Minibinder design against ribosome-binding factor A

The starting design is a 93-residue minibinder whose four-stranded sheet lies against ribosome-binding factor A from an unclassified Candidatus Bipolaricaulota bacterium. Every structure and binding change here is a computer prediction, with nothing measured at the bench.

Target: MGARGPVKSEKTRRRLAAEIRRLLAEILEFEVKDPALREAPPTVMEVVLTADAQRATVYVYVDGEAQTRQAALAALNHDKGYLRTQLARRLHVRRVPELLFQLDDTLDRALRLEELFDEHSE

Starting design: MVFIKVSKMKLKDKKIKELLKEIVKVLGKKGDVFIFLDDFEGGYSIDIKKRNKKKVLYYHIEAEAKNEKEMEKAIEKLIKELEEILKEVKENQ

Predicted complex (target, then binder):
Amino acid sequence: MGARGPVKSEKTRRRLAAEIRRLLAEILEFEVKDPALREAPPTVMEVVLTADAQRATVYVYVDGEAQTRQAALAALNHDKGYLRTQLARRLHVRRVPELLFQLDDTLDRALRLEELFDEHSE
Amino acid sequence: MVFIKVSKMKLKDKKIKELLKEIVKVLGKKGDVFIFLDDFEGGYSIDIKKRNKKKVLYYHIEAEAKNEKEMEKAIEKLIKELEEILKEVKENQ
Repeated sequence: MGARGPVKSEKTRRRLAAEIRRLLAEILEFEVKDPALREAPPTVMEVVLTADAQRATVYVYVDGEAQTRQAALAALNHDKGYLRTQLARRLHVRRVPELLFQLDDTLDRALRLEELFDEHSE
Repeated sequence: MVFIKVSKMKLKDKKIKELLKEIVKVLGKKGDVFIFLDDFEGGYSIDIKKRNKKKVLYYHIEAEAKNEKEMEKAIEKLIKELEEILKEVKENQ
């Protein structure tokens, strides 16, 4: 547990964001019963917090056509109160961020392992 | 399909890179593979998630490193855990 609100540093905010990503992934995989989310399961790709950690934008990838992806996004927005409640049970912070879901459309291209590691290696 | 998300990772260990490449080669044959590499205050974390339709495989490993001395130990811990993950995924291939 490294998350607190408001967050104090960029690394601390990244720790909280990573924790939220992991917890939301577990909640979406194992706790959600909404058929739209089970039919087109979203993968949480990135969580971006505001500086005060009061709001978290959650970028998700959904496989499928545009209509399928939009239906999954609508279901996430319909269920976001429930999702925030489930997150609150697992986070140990003063204030659980409000959730904003968006589709991550930057993942239409496949990433190659070699390309990514070469960007970060000498 | 393989998706890799790296959040400002500064971990440059050659063995960790090699192990991740091997794990992705095994897991990436079927289904979607997601790797998240994070560095944060006091440590590093690596998440490996594979989805094949309704089946999900998920690994989370992390190691704390508050200074340079602990950094070497953290790298050794991550290597050991990745070696165990690689062995497991090869056995379940």

The binder's middle strands and an adjoining loop face a charged target helix carrying R14, R15, R21, R22 and E29. Binder F34 and F36 rest on the target's sheet around M45, while the binder's first strand and helix meet target L113, L116 and F117. Each candidate is built on the best design so far, the parent. Changes are always to the binder, and the residues they touch are the target's.

The first candidate carries K17T, R51F and H60W. K17 grazes F117, R51 forms a salt bridge with E29 and leans on P41, and H60 lies against R22. Checked in silico, the set looks like a downgrade and is dropped. No reliable pose emerges. Losing the salt bridge could matter, but the three changes cannot be separated.

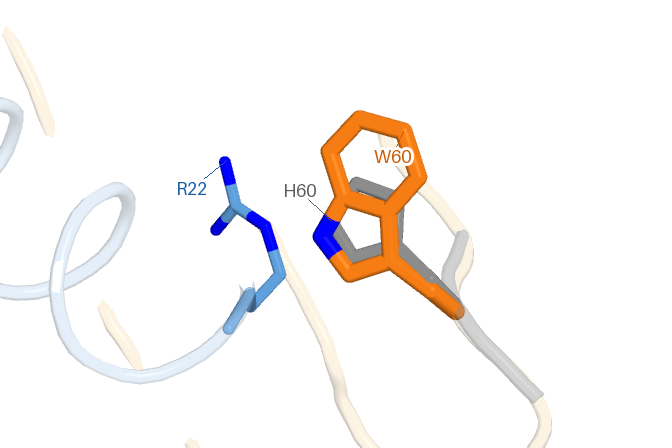
H60W near target R22, laid onto the parent's pose, with the old side chain gray, the new one orange and target residues blue. Each close-up shows one of several predicted models, with close polar atoms joined by dashes; only those that persist from model to model count as bonds in the text.

Next come K5Y, F40Y and K49L. K5 pairs with E46, loop residue F40 rests on R15, and K49 brushes E29 and T43. Compared with the parent, this candidate is predicted to preserve affinity, and the parent stays. Y5 hydrogen-bonds to E46, Y40 keeps R15, L49 skims T43, and binder R51 gains a hydrogen bond to T43. Mostly, one contact seems to stand in for another.

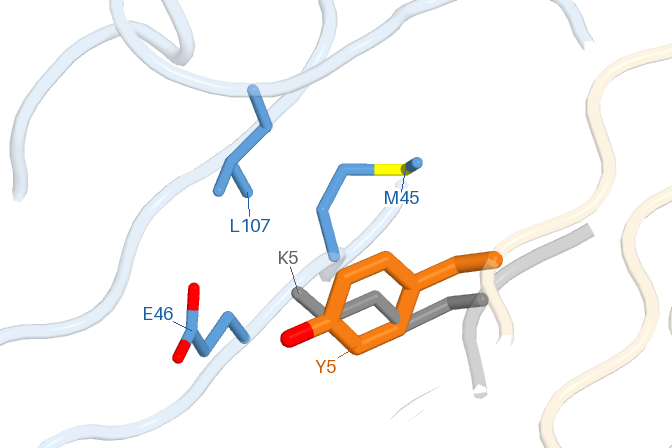
K5Y with target M45, E46 and L107.

I4F and E41K alter a strand residue lying on L113 and L116 and a loop residue touching K11, T12 and R15. The model expects binding to hold, so neither is kept. F4 adds F117, but K41 finds no steady partner and its loop neighbors lose contacts with R14 and R15. Repulsion from this basic patch may offset the extra packing.

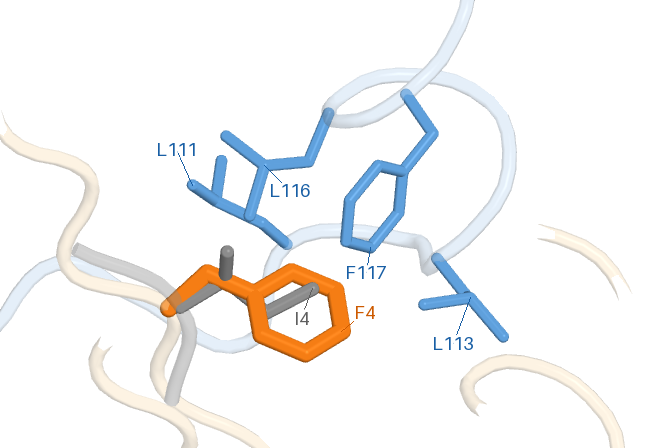
I4F with target L111, L113, L116 and F117.

D47Y replaces the third-strand aspartate that forms a salt bridge with R21. Swap it in and the predicted result is a weaker binder, which is discarded. The complex no longer has a dependable pose. Since the change stands alone, a small acid probably suits this spot between R21 and R22 better than a bulky neutral ring.

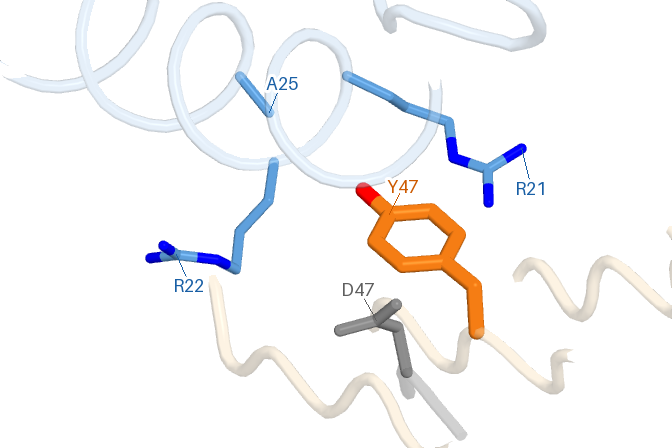
D47Y with target R21, R22 and A25.

R51E reverses the charge facing E29, and Y58F removes the hydroxyl from a residue just reaching R22. In silico, the pair looks like a step down, and the parent stands. The binder's placement becomes uncertain. Repulsion between binder E51 and target E29 is plausible, though Y58F may contribute.

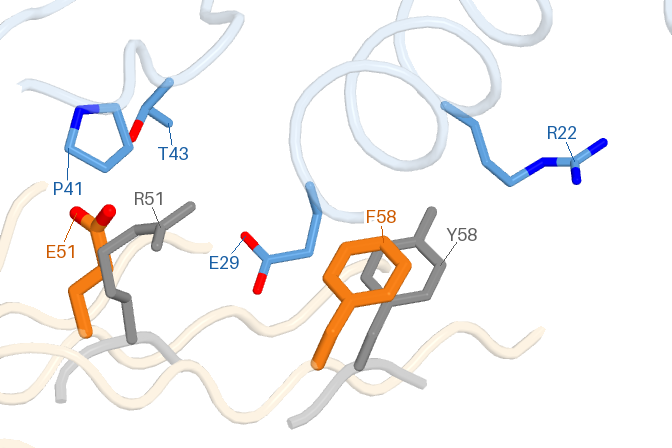
R51E and Y58F with target R22, E29, P41 and T43.

K49L is now paired with Y58M. Both old residues make only glancing contact, K49 with E29 and T43, Y58 with R22. The pair is predicted to enhance affinity and becomes the parent. M58 settles against A25, E26, E29 and F30, while L49 skims A25. Binder R51 gains the T43 hydrogen bond, and binder K8 loses its salt bridge to E10. Flexible methionine seems to fit the helix surface better than a rigid ring, though it is never tried alone.

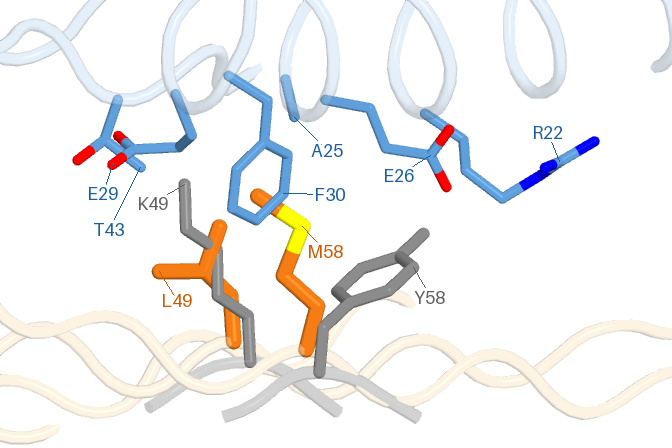
Y58M and K49L with target R22, A25, E26, E29, F30 and T43.

D39Y, R51K and V56N follow. D39 holds R14 through a salt bridge and a backbone hydrogen bond, R51 engages E29, P41, P42 and T43, and V56 lies on E29. The model expects binding to fall, so the set is rejected. Y39 hardly reaches R14, and K51 keeps E29 and T43 but misses both prolines. N56 hydrogen-bonds to E29 and touches F30, apparently too little to compensate.

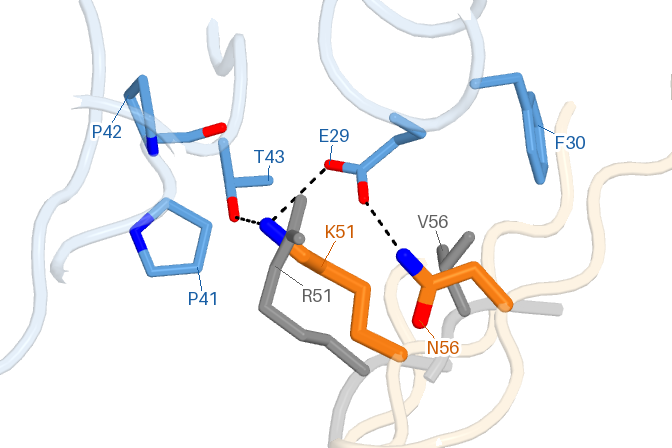
R51K and V56N with target E29, F30, P41, P42 and T43.

F3Y alters a ring resting on Y61 and R109, and L20K a helix residue with no steady partner. With these in, the binder is predicted to bind like the parent, which is retained. The pose shifts: Y3 moves to M45 and L107, K20 stays unengaged, and binder I4 leaves L113 and L116. Gains elsewhere, including binder D47 against R22, may balance the losses.

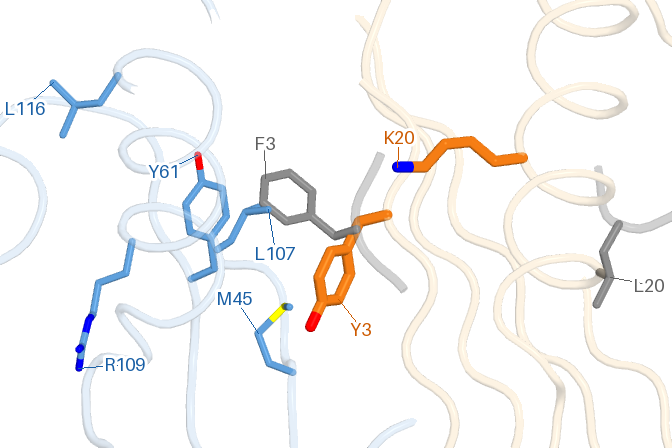
F3Y and L20K with target M45, Y61, L107, R109 and L116.

F40Q takes the ring off R15, and R51L removes the arginine linking E29 to P41, P42 and T43. Checked computationally, this looks like a large downgrade and is dropped. No trustworthy pose remains. Giving up packing at one end of the site and polar bonds at the other may be too much at once.

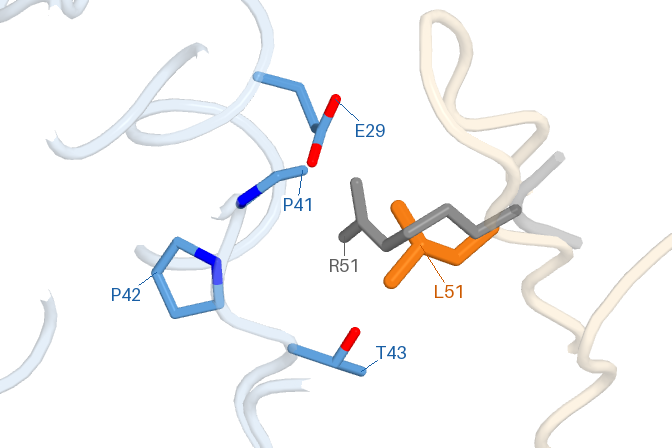
R51L laid onto the parent's pose, with target E29, P41, P42 and T43.

F36M and V56Q replace the ring lying on R21 and M45 and the valine beside E29. Relative to the parent, they are predicted to reduce affinity sharply, and neither is kept. The docking is unresolved. Methionine may fill the ring's place poorly, or glutamine may be too long.

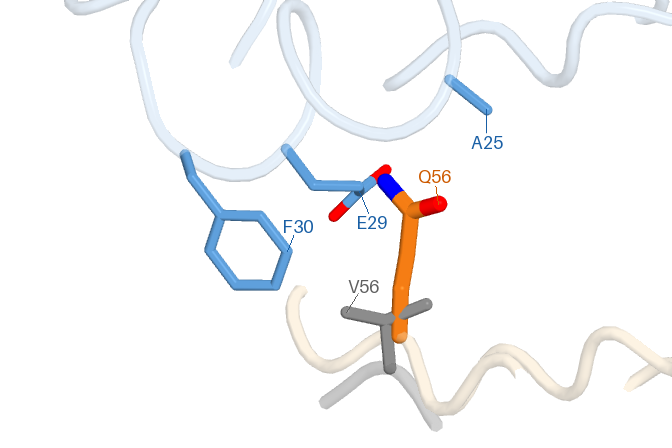
V56Q laid onto the parent's pose, with target A25, E29 and F30.

K8R, L11A and F36L come together. K8 touches R14, L11 grazes L116, and F36 covers R21 and M45. The model expects binding to fall steeply, leaving the parent in place. Again the pose is unreliable. Both candidates lacking F36 fare badly, which suggests its broad aromatic face matters, although neither isolates it.

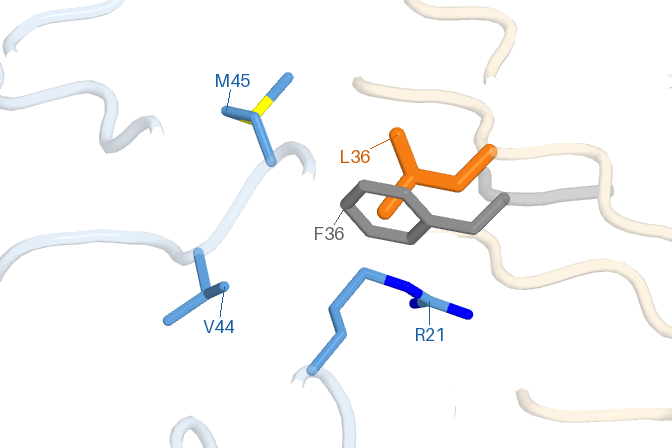
F36L with target R21, V44 and M45.

K5E reverses the charge paired with E46, and F40Y adds a hydroxyl to the ring on R15. Swapped in, they give a predicted match for the parent and are not adopted. E5 sits near the like-charged E46, while Y40 touches R15 and A18. The K5 salt bridge appears dispensable.

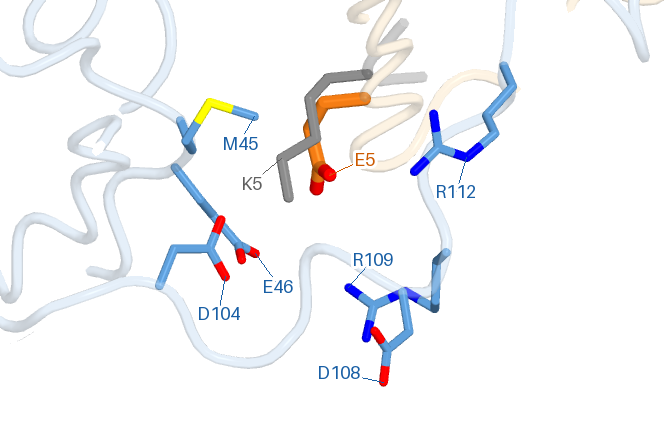
K5E with target M45, E46, D104, D108, R109 and R112.

K5E returns with F34P and R51Q. K5 pairs with E46, F34 covers T43, M45 and Y61, and R51 bonds to E29, P42 and T43. In silico this looks like a wash, and the parent stays. The binder docks differently, with E5 and P34 unengaged and Q51 skimming E19 and R22. The tie therefore says little about these positions in the parent's pose.

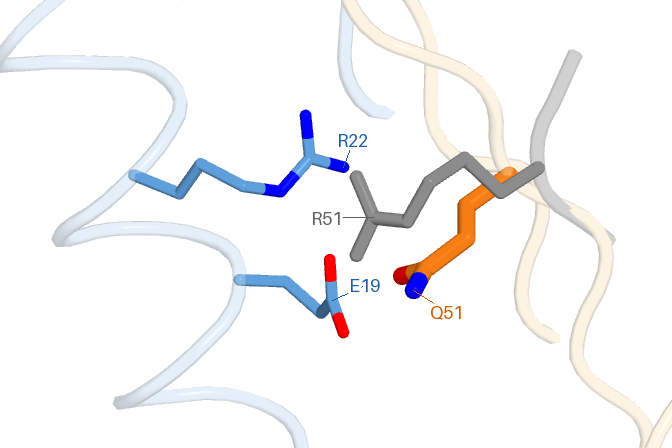
R51Q with target E19 and R22, the old binder laid onto the new pose.

D38G and D39L remove two second-strand acids, one resting on A18 and the other bonded to R14. Against the parent, they are predicted to lower affinity and are discarded. G38 has no lasting contact and L39 only brushes R14. Less negative charge facing the basic helix is a likely cause, and glycine may also loosen the strand.

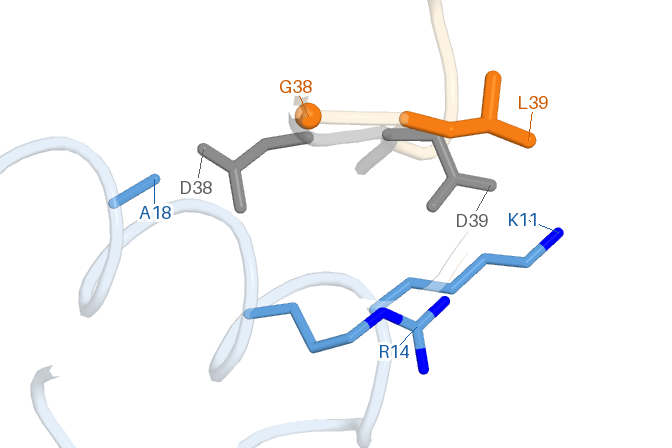
D39L and D38G with target K11, R14 and A18.

I4F, V6N and E41N alter residues that respectively lie on L113 and L116, graze L116, and hydrogen-bond to T12. The model expects binding to hold, and the parent is unchanged. F4 meets L111 and L116, N6 disengages, and N41 touches K11. Binder F40 gains R14 as D39 loses its salt bridge there, so the exchanges may cancel.

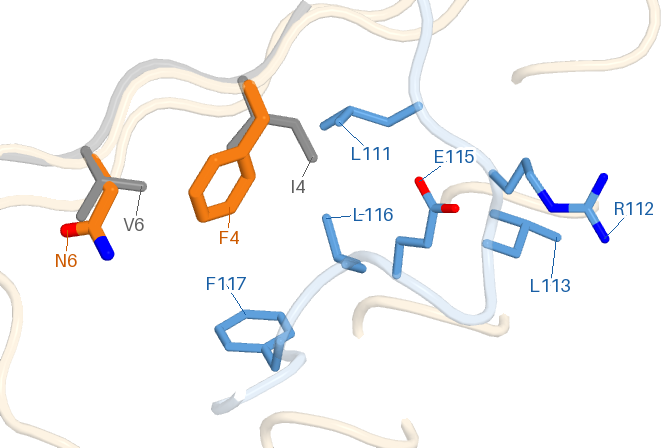
I4F and V6N with target L111, R112, L113, E115, L116 and F117.

V56S puts a small hydroxyl side chain where valine lies against E29. Swap it in and the prediction is a far stronger binder, the new parent. S56 hydrogen-bonds to E29 and sits against both E29 and F30, while binder L49 takes over from M58 in touching E29. Serine probably satisfies the carboxylate without crowding it. Asparagine made similar contacts in a losing candidate, but its companion changes may have masked a benefit.

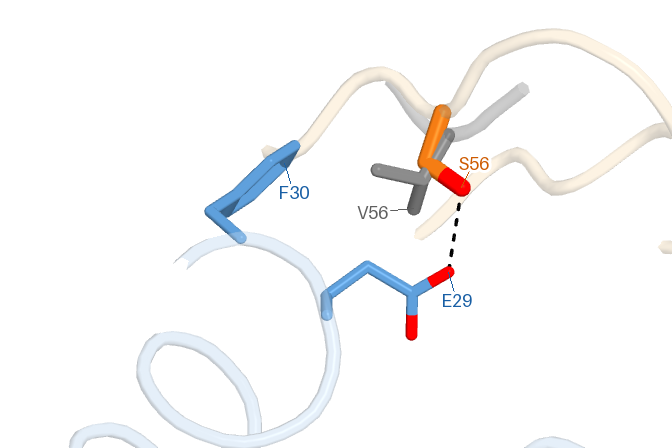
V56S with target E29 and F30.

S7N, F40L and S45M alter two strand serines without steady partners and the loop ring on R15. Checked in silico, they look like an upgrade and are kept. N7 grazes R21, L40 contacts R14 and R15, binder M45 reaches A18, and binder E41 gains a salt bridge to R14. Fuller packing along the helix is a likely reason, with the credit shared.

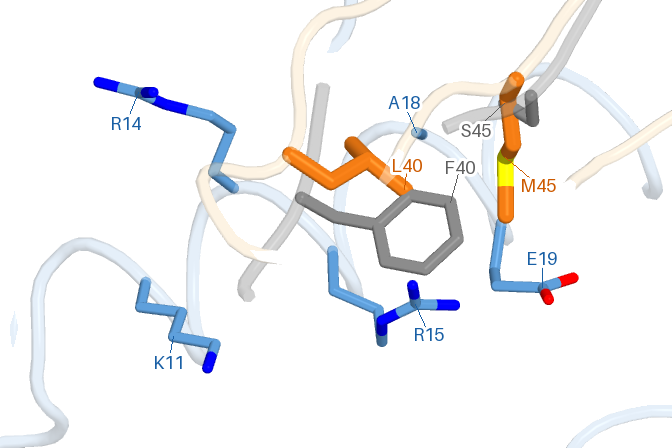
F40L and S45M with target K11, R14, R15, A18 and E19.

This candidate is the best overall, carrying S7N, F40L, S45M, K49L, V56S and Y58M. It has a confidently modelled interface and is predicted to bind far better than the start.

Final design: MVFIKVNKMKLKDKKIKELLKEIVKVLGKKGDVFIFLDDLEGGYMIDILKRNKKKSLMYHIEAEAKNEKEMEKAIEKLIKELEEILKEVKENQ

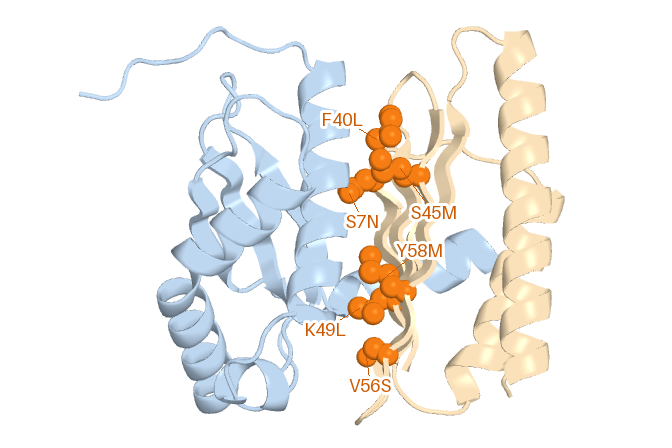
The final complex, with the target pale blue, the binder pale orange and side chains that differ from the start as orange spheres.

The predictions favor a binder that follows the charges along the target helix. Acids at binder 38, 39 and 47 suit target R14 and R21, with the firmest evidence for D47. Around target E29, they favor serine at 56 and an arginine at 51 that also reaches P42 and T43. Nonpolar contact comes from binder F36 over target R21 and M45, methionine at 58 beside A25 and F30, and, less certainly, leucines at 40 and 49 and methionine at 45. Binder positions 4, 5 and 41 seem more tolerant. The predictions argue against a bulky ring at 47 and, from combined changes only, against losing F36, stripping the acids at 38 and 39, or replacing R51 in this pose.